# Side-chain replacements in a minibinder against a DUF4375 domain-containing protein

A phenylalanine set among glutamates and aspartates marks this site on the target, a DUF4375 domain-containing protein. Facing it is an 82-residue minibinder with two helices.

Target sequence: MTQKPTKNSTMPPSKTAMNKQVLDKVSTEHANEILKRLADEDAKISKRIEELALEYLMEVDPDGIAENVFCDLDILDVEDVWKNSGSTRYGYVDPYELAFEMFEEALEPYIDDLRKCQELSMDEKAKLHCMGILKGIDQFEREATTEFKDWAVDDPYENFIQVFEEWKNENMNPKNLEEMDEFIKINFPKWYRSVLEE

Starting binder: DEERAALLRKARSLFNRFQVAFKQYFRRRRRARERLEEAEEDGASRRDRRLMAAAARRFLRRRFRKAIDLYEEYEEVVEELQ

Here is the predicted structure of the unmutated complex.
């Protein structure tokens, strides 16, 4: 539980505000040393530092993301739609809306990764995450043969647009916007007109 | 200061996510209406159509609530800025 302290050296004001002011004055070399000392003192903090560092250091592979997205969508089971929709003990459930929620849920981890890149101001990586997700959705729409697709006819397109909008609304880099536009124009011409309207 | 800047970024993110969720709500509302129209054209009984309409209303309430939750969280951050 945090408090809003007043200003003075012995009592913390807002913990976040005080830490930022001090860190702004610390040299890069001293910041590295502080991180190393914190990592040595506490295993939980060391793990947290490693997690953050890996997020900055990890390369983003859009083709790998696309493959994972496709596979996660392709395993969605039409039996789950049949079992959990229609007349249920909790009332009627529309199978098309259930399929939409299943599709959306499958994409959630990838969208969370995209959001994390945006929160860390890693614009290039955010763009690459978006490209990978869009490519995986398009591959599912073109290539998947599962019966689940019969209940998710519009869902690939609608989630494609939603993911693009999520990225675009937070993108501040005009070069990345130009590159994404060209990427979509070349790779997904069937949906490109709808992207222009957004 | 830096704390204020972080809150402004969070507010912007929440508002952008709200806008996306709200657009999705309208898309799903249109899809639900279209499915009800198709069911009528295909000869679905009035009882079946009423069940579908009730389910659509429940689903759309959930989608709308999701968008409003983002907006309410946005408002909380804006209030903290003041």

Every structure and outcome here comes from computational prediction, and binding has not been measured. Replacements are always in the binder, and the residues they contact belong to the target. Each design is built on, and compared with, the current lead: the best design so far.

## R35I

In the binder's first helix, R35 forms salt bridges with D94 and E97 and rests against Y96. What happens with isoleucine here?

The replacement is predicted to be deleterious and is dropped. I35 finds no lasting partner, and binder residues R31 and L51 also lose contacts. A short, uncharged side chain probably cannot hold this acidic patch.

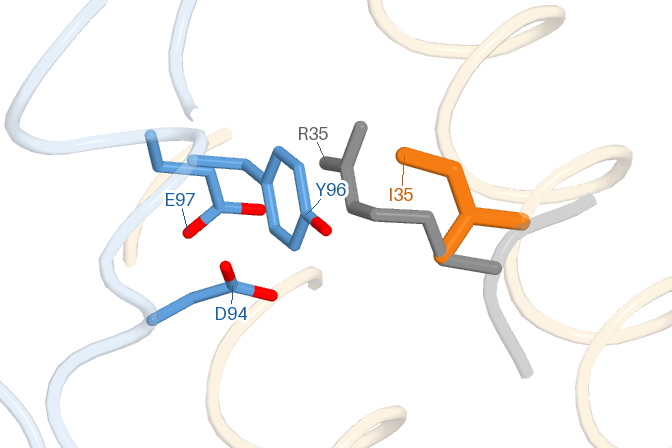
R35I beside target D94, Y96 and E97, with the old side chain gray, the new one orange and target residues blue. Dashes in these pictures mark polar contacts in a single prediction; the description keeps to bonds found in a majority of the models.

## R17Y

Binder R17, in the first helix, lies against target R115, bringing positive charges together. How does tyrosine fare?

It is predicted to be strongly deleterious, so the starting binder remains the current lead. Y17 settles against E165 and E166, and the binder shifts, gaining contacts around target E158 and I161 while its S13 and N16 lose hydrogen bonds. That rearrangement may cost more than relieving the repulsion saves.

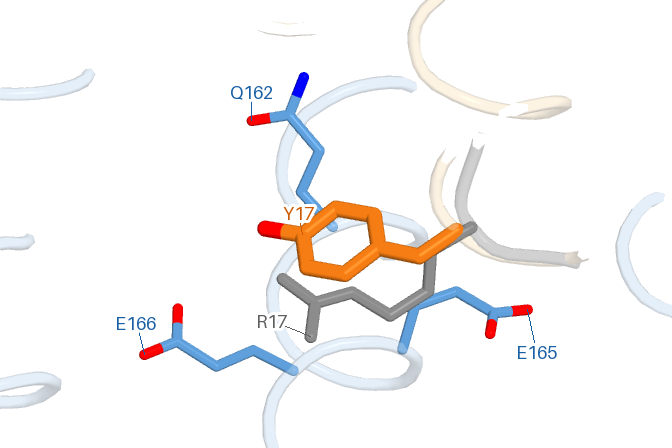
R17Y near target Q162, E165 and E166, with the old binder superimposed on the new pose.

## E2Q, R12M and R27D

Along the first helix, E2 sits near the similarly charged D24, R12 touches M172, and R27 pairs with E165 and E198. What follows from substituting glutamine, methionine and aspartate, respectively?

Together they are predicted to be strongly deleterious, and none is kept. The binder can no longer be placed reliably. Charge reversal at position 27, facing glutamates, is a plausible cause, though it is not tested alone.

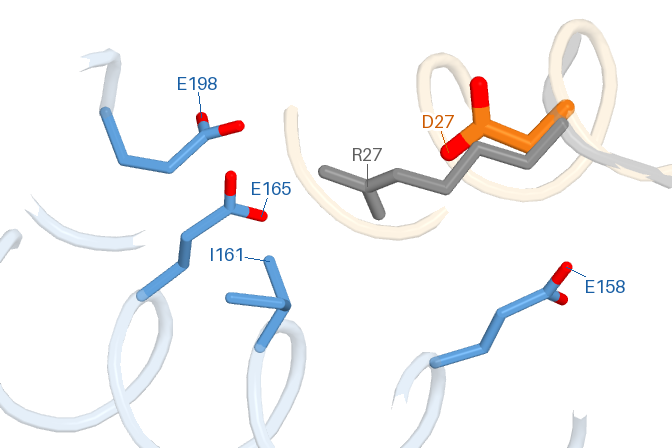
R27D, overlaid on the earlier pose, with target E158, I161, E165 and E198.

## Q24Y

Midway along the first helix, Q24 touches F100 and hydrogen-bonds to Q162. What does tyrosine do here?

This replacement is predicted to be strongly deleterious and is discarded. No dependable binding arrangement emerges, perhaps because the rigid ring is too bulky for the space.

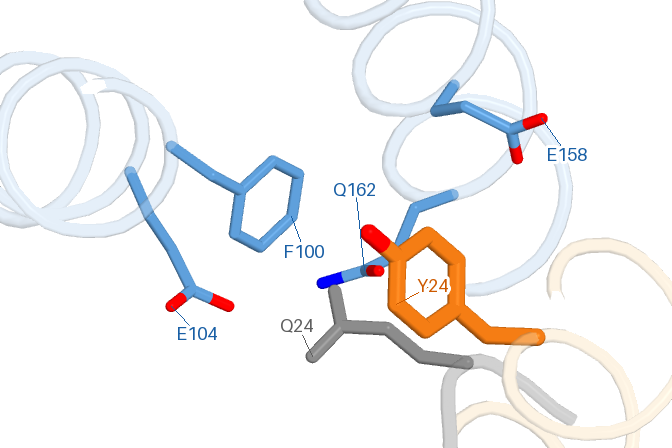
Q24Y among target F100, E104, E158 and Q162.

## Q24M

What if the same glutamine, between target F100 and Q162, becomes methionine?

Methionine is predicted to be beneficial, and this design becomes the current lead. M24 gives up the hydrogen bond but nestles against F100, E158 and Q162, while binder L51 loses touch with Y92. A flexible, nonpolar chain probably fills this space better than either an amide or a large ring.

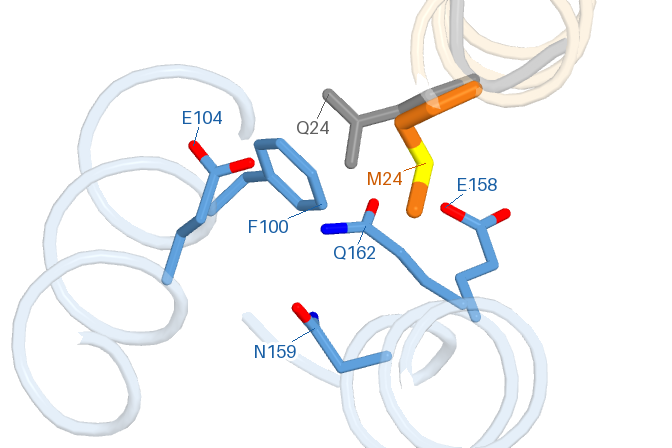
Q24M among target F100, E104, E158, N159 and Q162.

## K23L and F59I

Binder K23 forms a salt bridge with E165, and F59, in the second helix, lies across E97 and E101. How do leucine and isoleucine compare?

The pair is predicted to be strongly deleterious and is set aside. The binder's placement becomes uncertain. Losing the positive charge, the broad aromatic surface or both could be responsible.

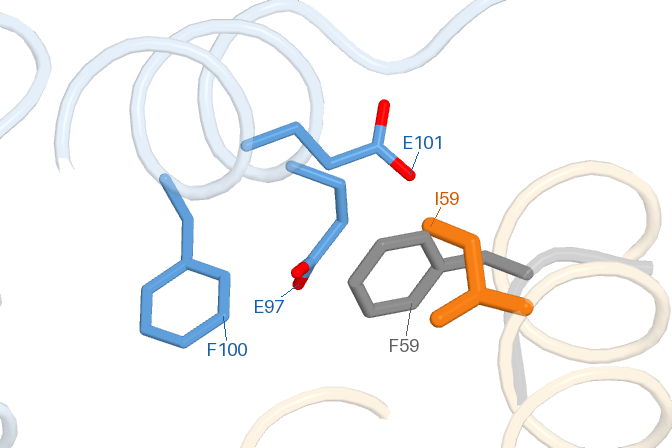
F59I, overlaid on the earlier pose, with target E97, F100 and E101.

## A55S and L70Y

In the second helix, A55 touches Y92, while L70 has no consistent partner. What comes of introducing serine and tyrosine?

The combination is predicted to be beneficial, and both join the current lead. S55 still touches Y92 and adds hydrogen bonds to E97 and the backbone of D94, while Y70 hydrogen-bonds to R115. Binder N16 also rearranges its contacts around E166, N169 and E170. The new hydroxyls appear to reach polar partners that the old side chains could not use, but their contributions cannot be separated.

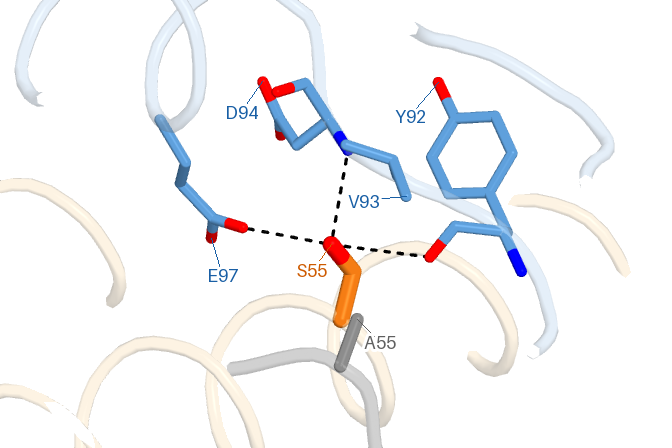
A55S beside target Y92, V93, D94 and E97.

## R17Y, R31Y and S55Y

Binder R17, still beside R115, now forms salt bridges with E119 and E166. Binder R31 pairs with D154 and E158, and S55 contacts Y92, D94 and E97. What if all three become tyrosine?

The set is predicted to be strongly deleterious, leaving the current lead unchanged. No reliable complex is modelled. Crowding at position 55 or lost salt bridges might explain this.

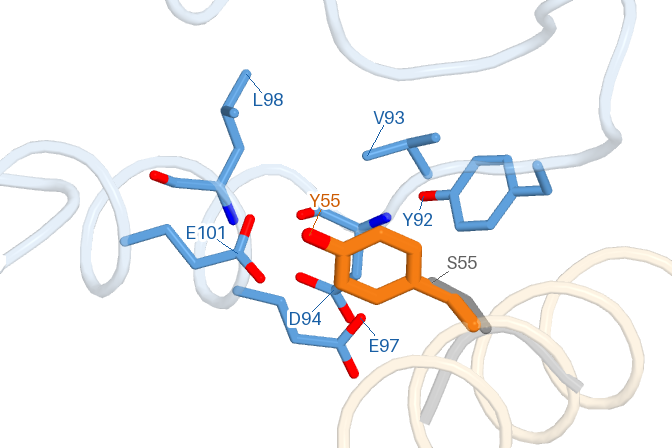
S55Y, overlaid on the earlier pose, with target Y92, V93, D94, E97, L98 and E101.

## R28P

In the first helix, R28 leans on F100 and pairs with D155 and E158. What is the effect of proline?

Proline is predicted to be strongly deleterious, so arginine stays. P28 makes no persistent contact, and binder V20 loses its contact with E166. Proline lacks a backbone amide hydrogen, so it probably disturbs the helix as well.

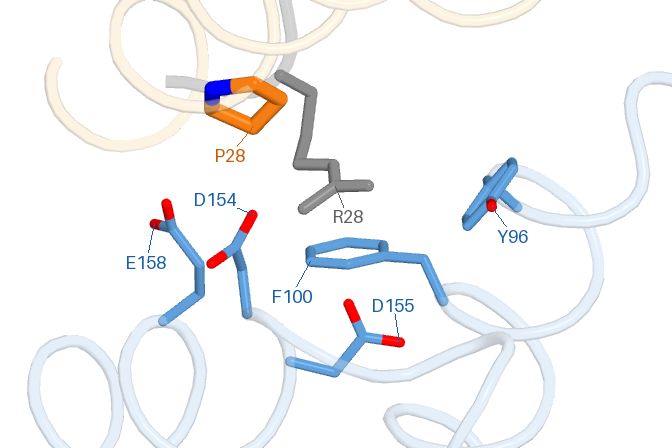
R28P near target Y96, F100, D154, D155 and E158.

## R9K, K10R and R17Y

Early in the first helix, R9 and K10 have no regular partners, whereas R17 contacts R115, E119 and E166. What happens when the first two swap identities and the third becomes tyrosine?

These replacements are predicted to be beneficial, and all are carried forward. K9 hydrogen-bonds to the backbone of Q118 and touches E119, R10 stays free, and Y17 lies against R115 and E166 without charge repulsion. Given its earlier showing, tyrosine may depend on its surroundings, which here include binder K9 and Y70. The gain could also come from the accompanying replacements.

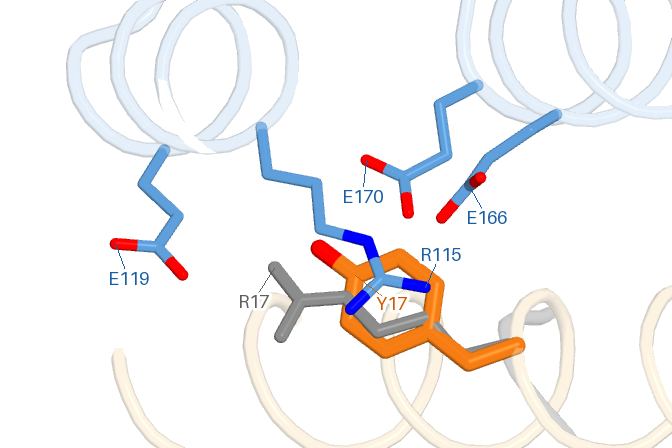
R17Y among target R115, E119, E166 and E170.

## E2A

Binder E2 sits close to another negative charge, target D24. Does alanine make a difference?

The replacement is predicted to be neutral and is not adopted. A2 makes no stable contact, and binder R27 loses its salt bridge to E198. Repulsion at this edge of the interface seems to matter little.

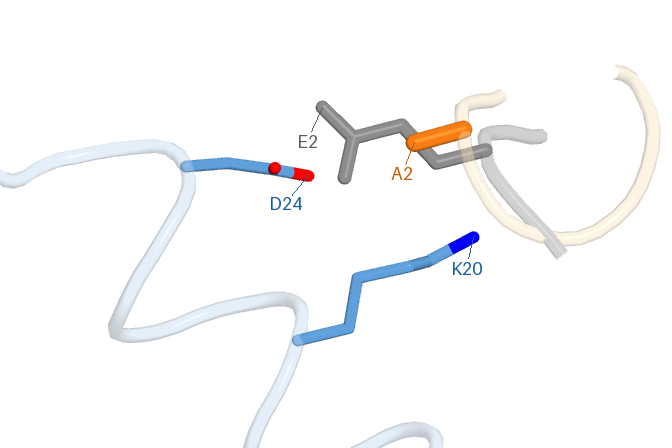
E2A near target K20 and D24.

## A21S and R28Q

In the first helix, A21 has no lasting contact, while R28 engages F100, D155 and E158. How do serine and glutamine fare?

The pair is predicted to be neutral, so the current lead stands. S21 only grazes Q162, while Q28 stays against F100 and hydrogen-bonds to E158. Elsewhere, binder R35 gains a salt bridge with E97 and R27 loses its link to E198. Glutamine may preserve enough packing and polar contact to stand in for arginine.

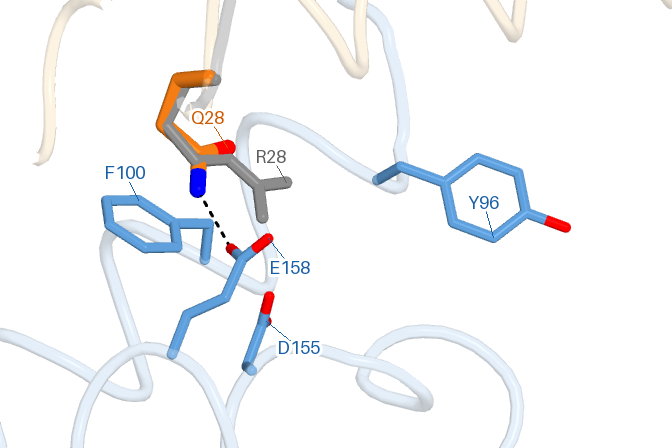
R28Q near target Y96, F100, D155 and E158.

## E2A and I68L

Binder E2 neighbours target D24, and I68, in the second helix, has no steady partner. What if they become alanine and leucine?

This combination is predicted to be neutral and is not retained. Neither new side chain engages the target, which probably explains the unchanged outcome, although binder R35 loses its salt bridge to D94.

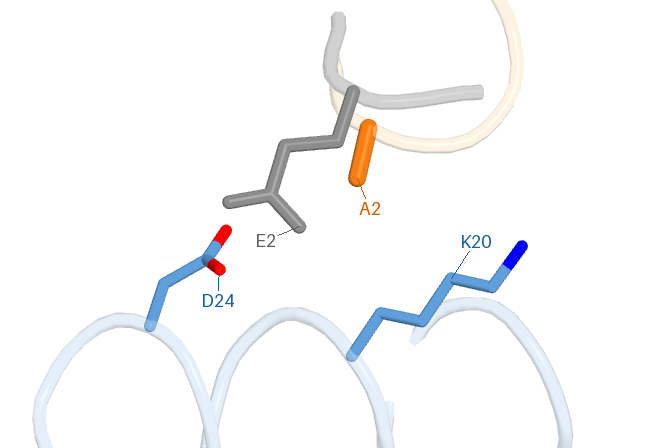
E2A in this design, beside target K20 and D24.

## Y17E, A56N and R58V

Binder Y17 rests on R115 and E166. In the second helix, the backbone of A56 hydrogen-bonds to E97, and R58 to the backbone of Y92. What do glutamate, asparagine and valine bring?

They are predicted to be strongly deleterious as a group and are dropped. E17 forms a salt bridge with R115 but sits near the negative E166. N56 merely brushes D94 and E97, V58 lets go of the target's loop, and contacts elsewhere reshuffle. The new repulsion and the lost loop contact may outweigh the gains.

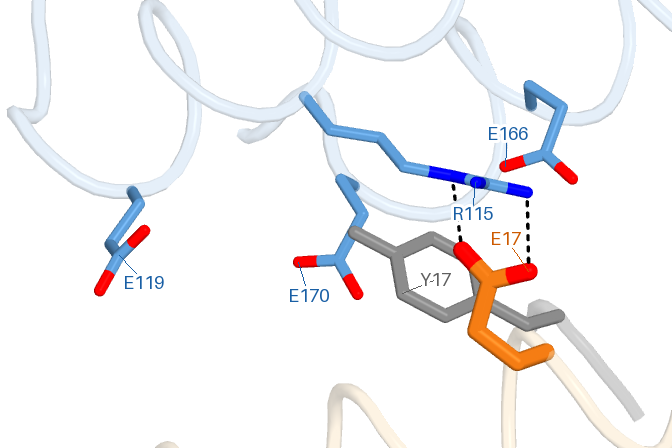
Y17E among target R115, E119, E166 and E170.

## R28D, L51G and R58A

Binder R28 contacts F100, D155 and E158, while L51 and R58 both meet Y92. What results from aspartate, glycine and alanine at these positions?

The effect is predicted to be strongly deleterious, and the current lead is kept. The binder has no clear position on the target. Aspartate would face acidic residues, and the smaller side chains would offer Y92 less, so any of these changes could contribute.

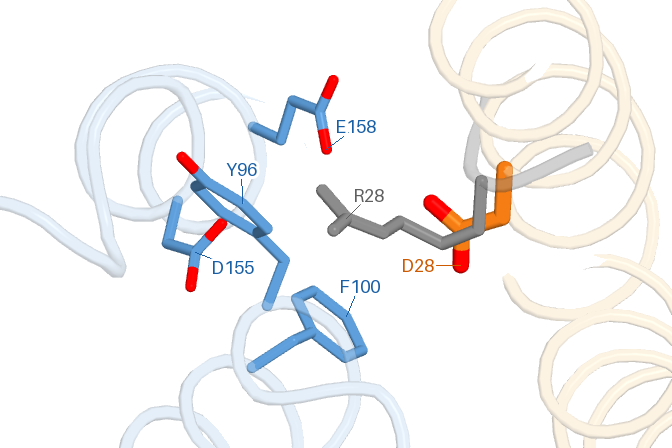
R28D, overlaid on the earlier pose, with target Y96, F100, D155 and E158.

## K9S and R31K

Binder K9 contacts Q118 and E119, and R31 forms salt bridges with D154 and E158. How does the design respond to serine and lysine, respectively?

The pair is predicted to be strongly deleterious and is rejected. The modelled complex is too uncertain for its contacts to explain why. Serine may be too short, or lysine may fail to reproduce arginine's forked hydrogen bonding despite sharing its charge.

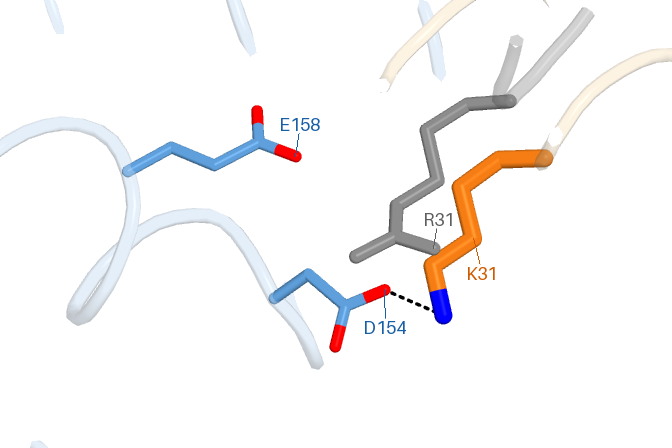
R31K beside target D154 and E158.

## The resulting binder

The best design carries R9K, K10R, R17Y, Q24M, A55S and L70Y. It is predicted to be far better than the start, with a confidently modelled interface.

Final sequence: DEERAALLKRARSLFNYFQVAFKMYFRRRRRARERLEEAEEDGASRRDRRLMAASARRFLRRRFRKAIDYYEEYEEVVEELQ

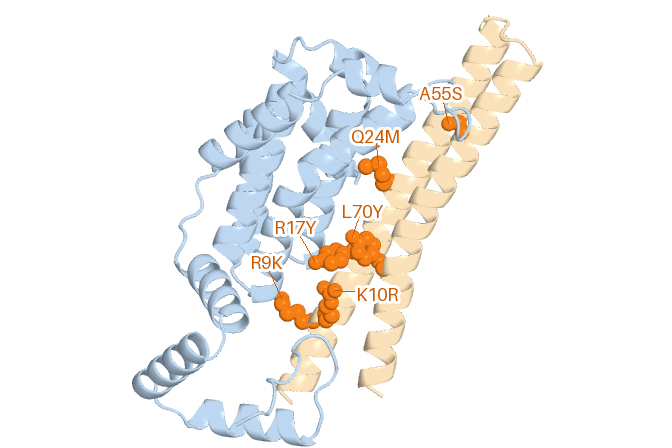
The whole final complex, with the target pale blue, the binder pale orange and side chains that differ from the start as orange spheres.

## What this target wants from a binder

The predictions favor positive side chains along the target's acidic surface: binder K23, R27, R31 and R35 on the first helix, with the untested R62, R63 and K66 on the second. Around target F100, they favor flexible methionine at binder position 24 and a long polar residue, arginine or possibly glutamine, at 28, with binder F59 alongside.

At the target's Y92 loop, the favored binder has a small hydrogen-bonding serine at 55 and retains L51 and R58. Near target R115 and E119, it has tyrosines at 17 and 70 and lysine at 9. The replacements in these two regions are supported only in combination.

The predictions argue against a bulky ring at binder position 24, proline at 28 and a short hydrophobic residue at 35. Less directly, they also disfavor acidic residues at 17, 27 or 28 and a large side chain at 55.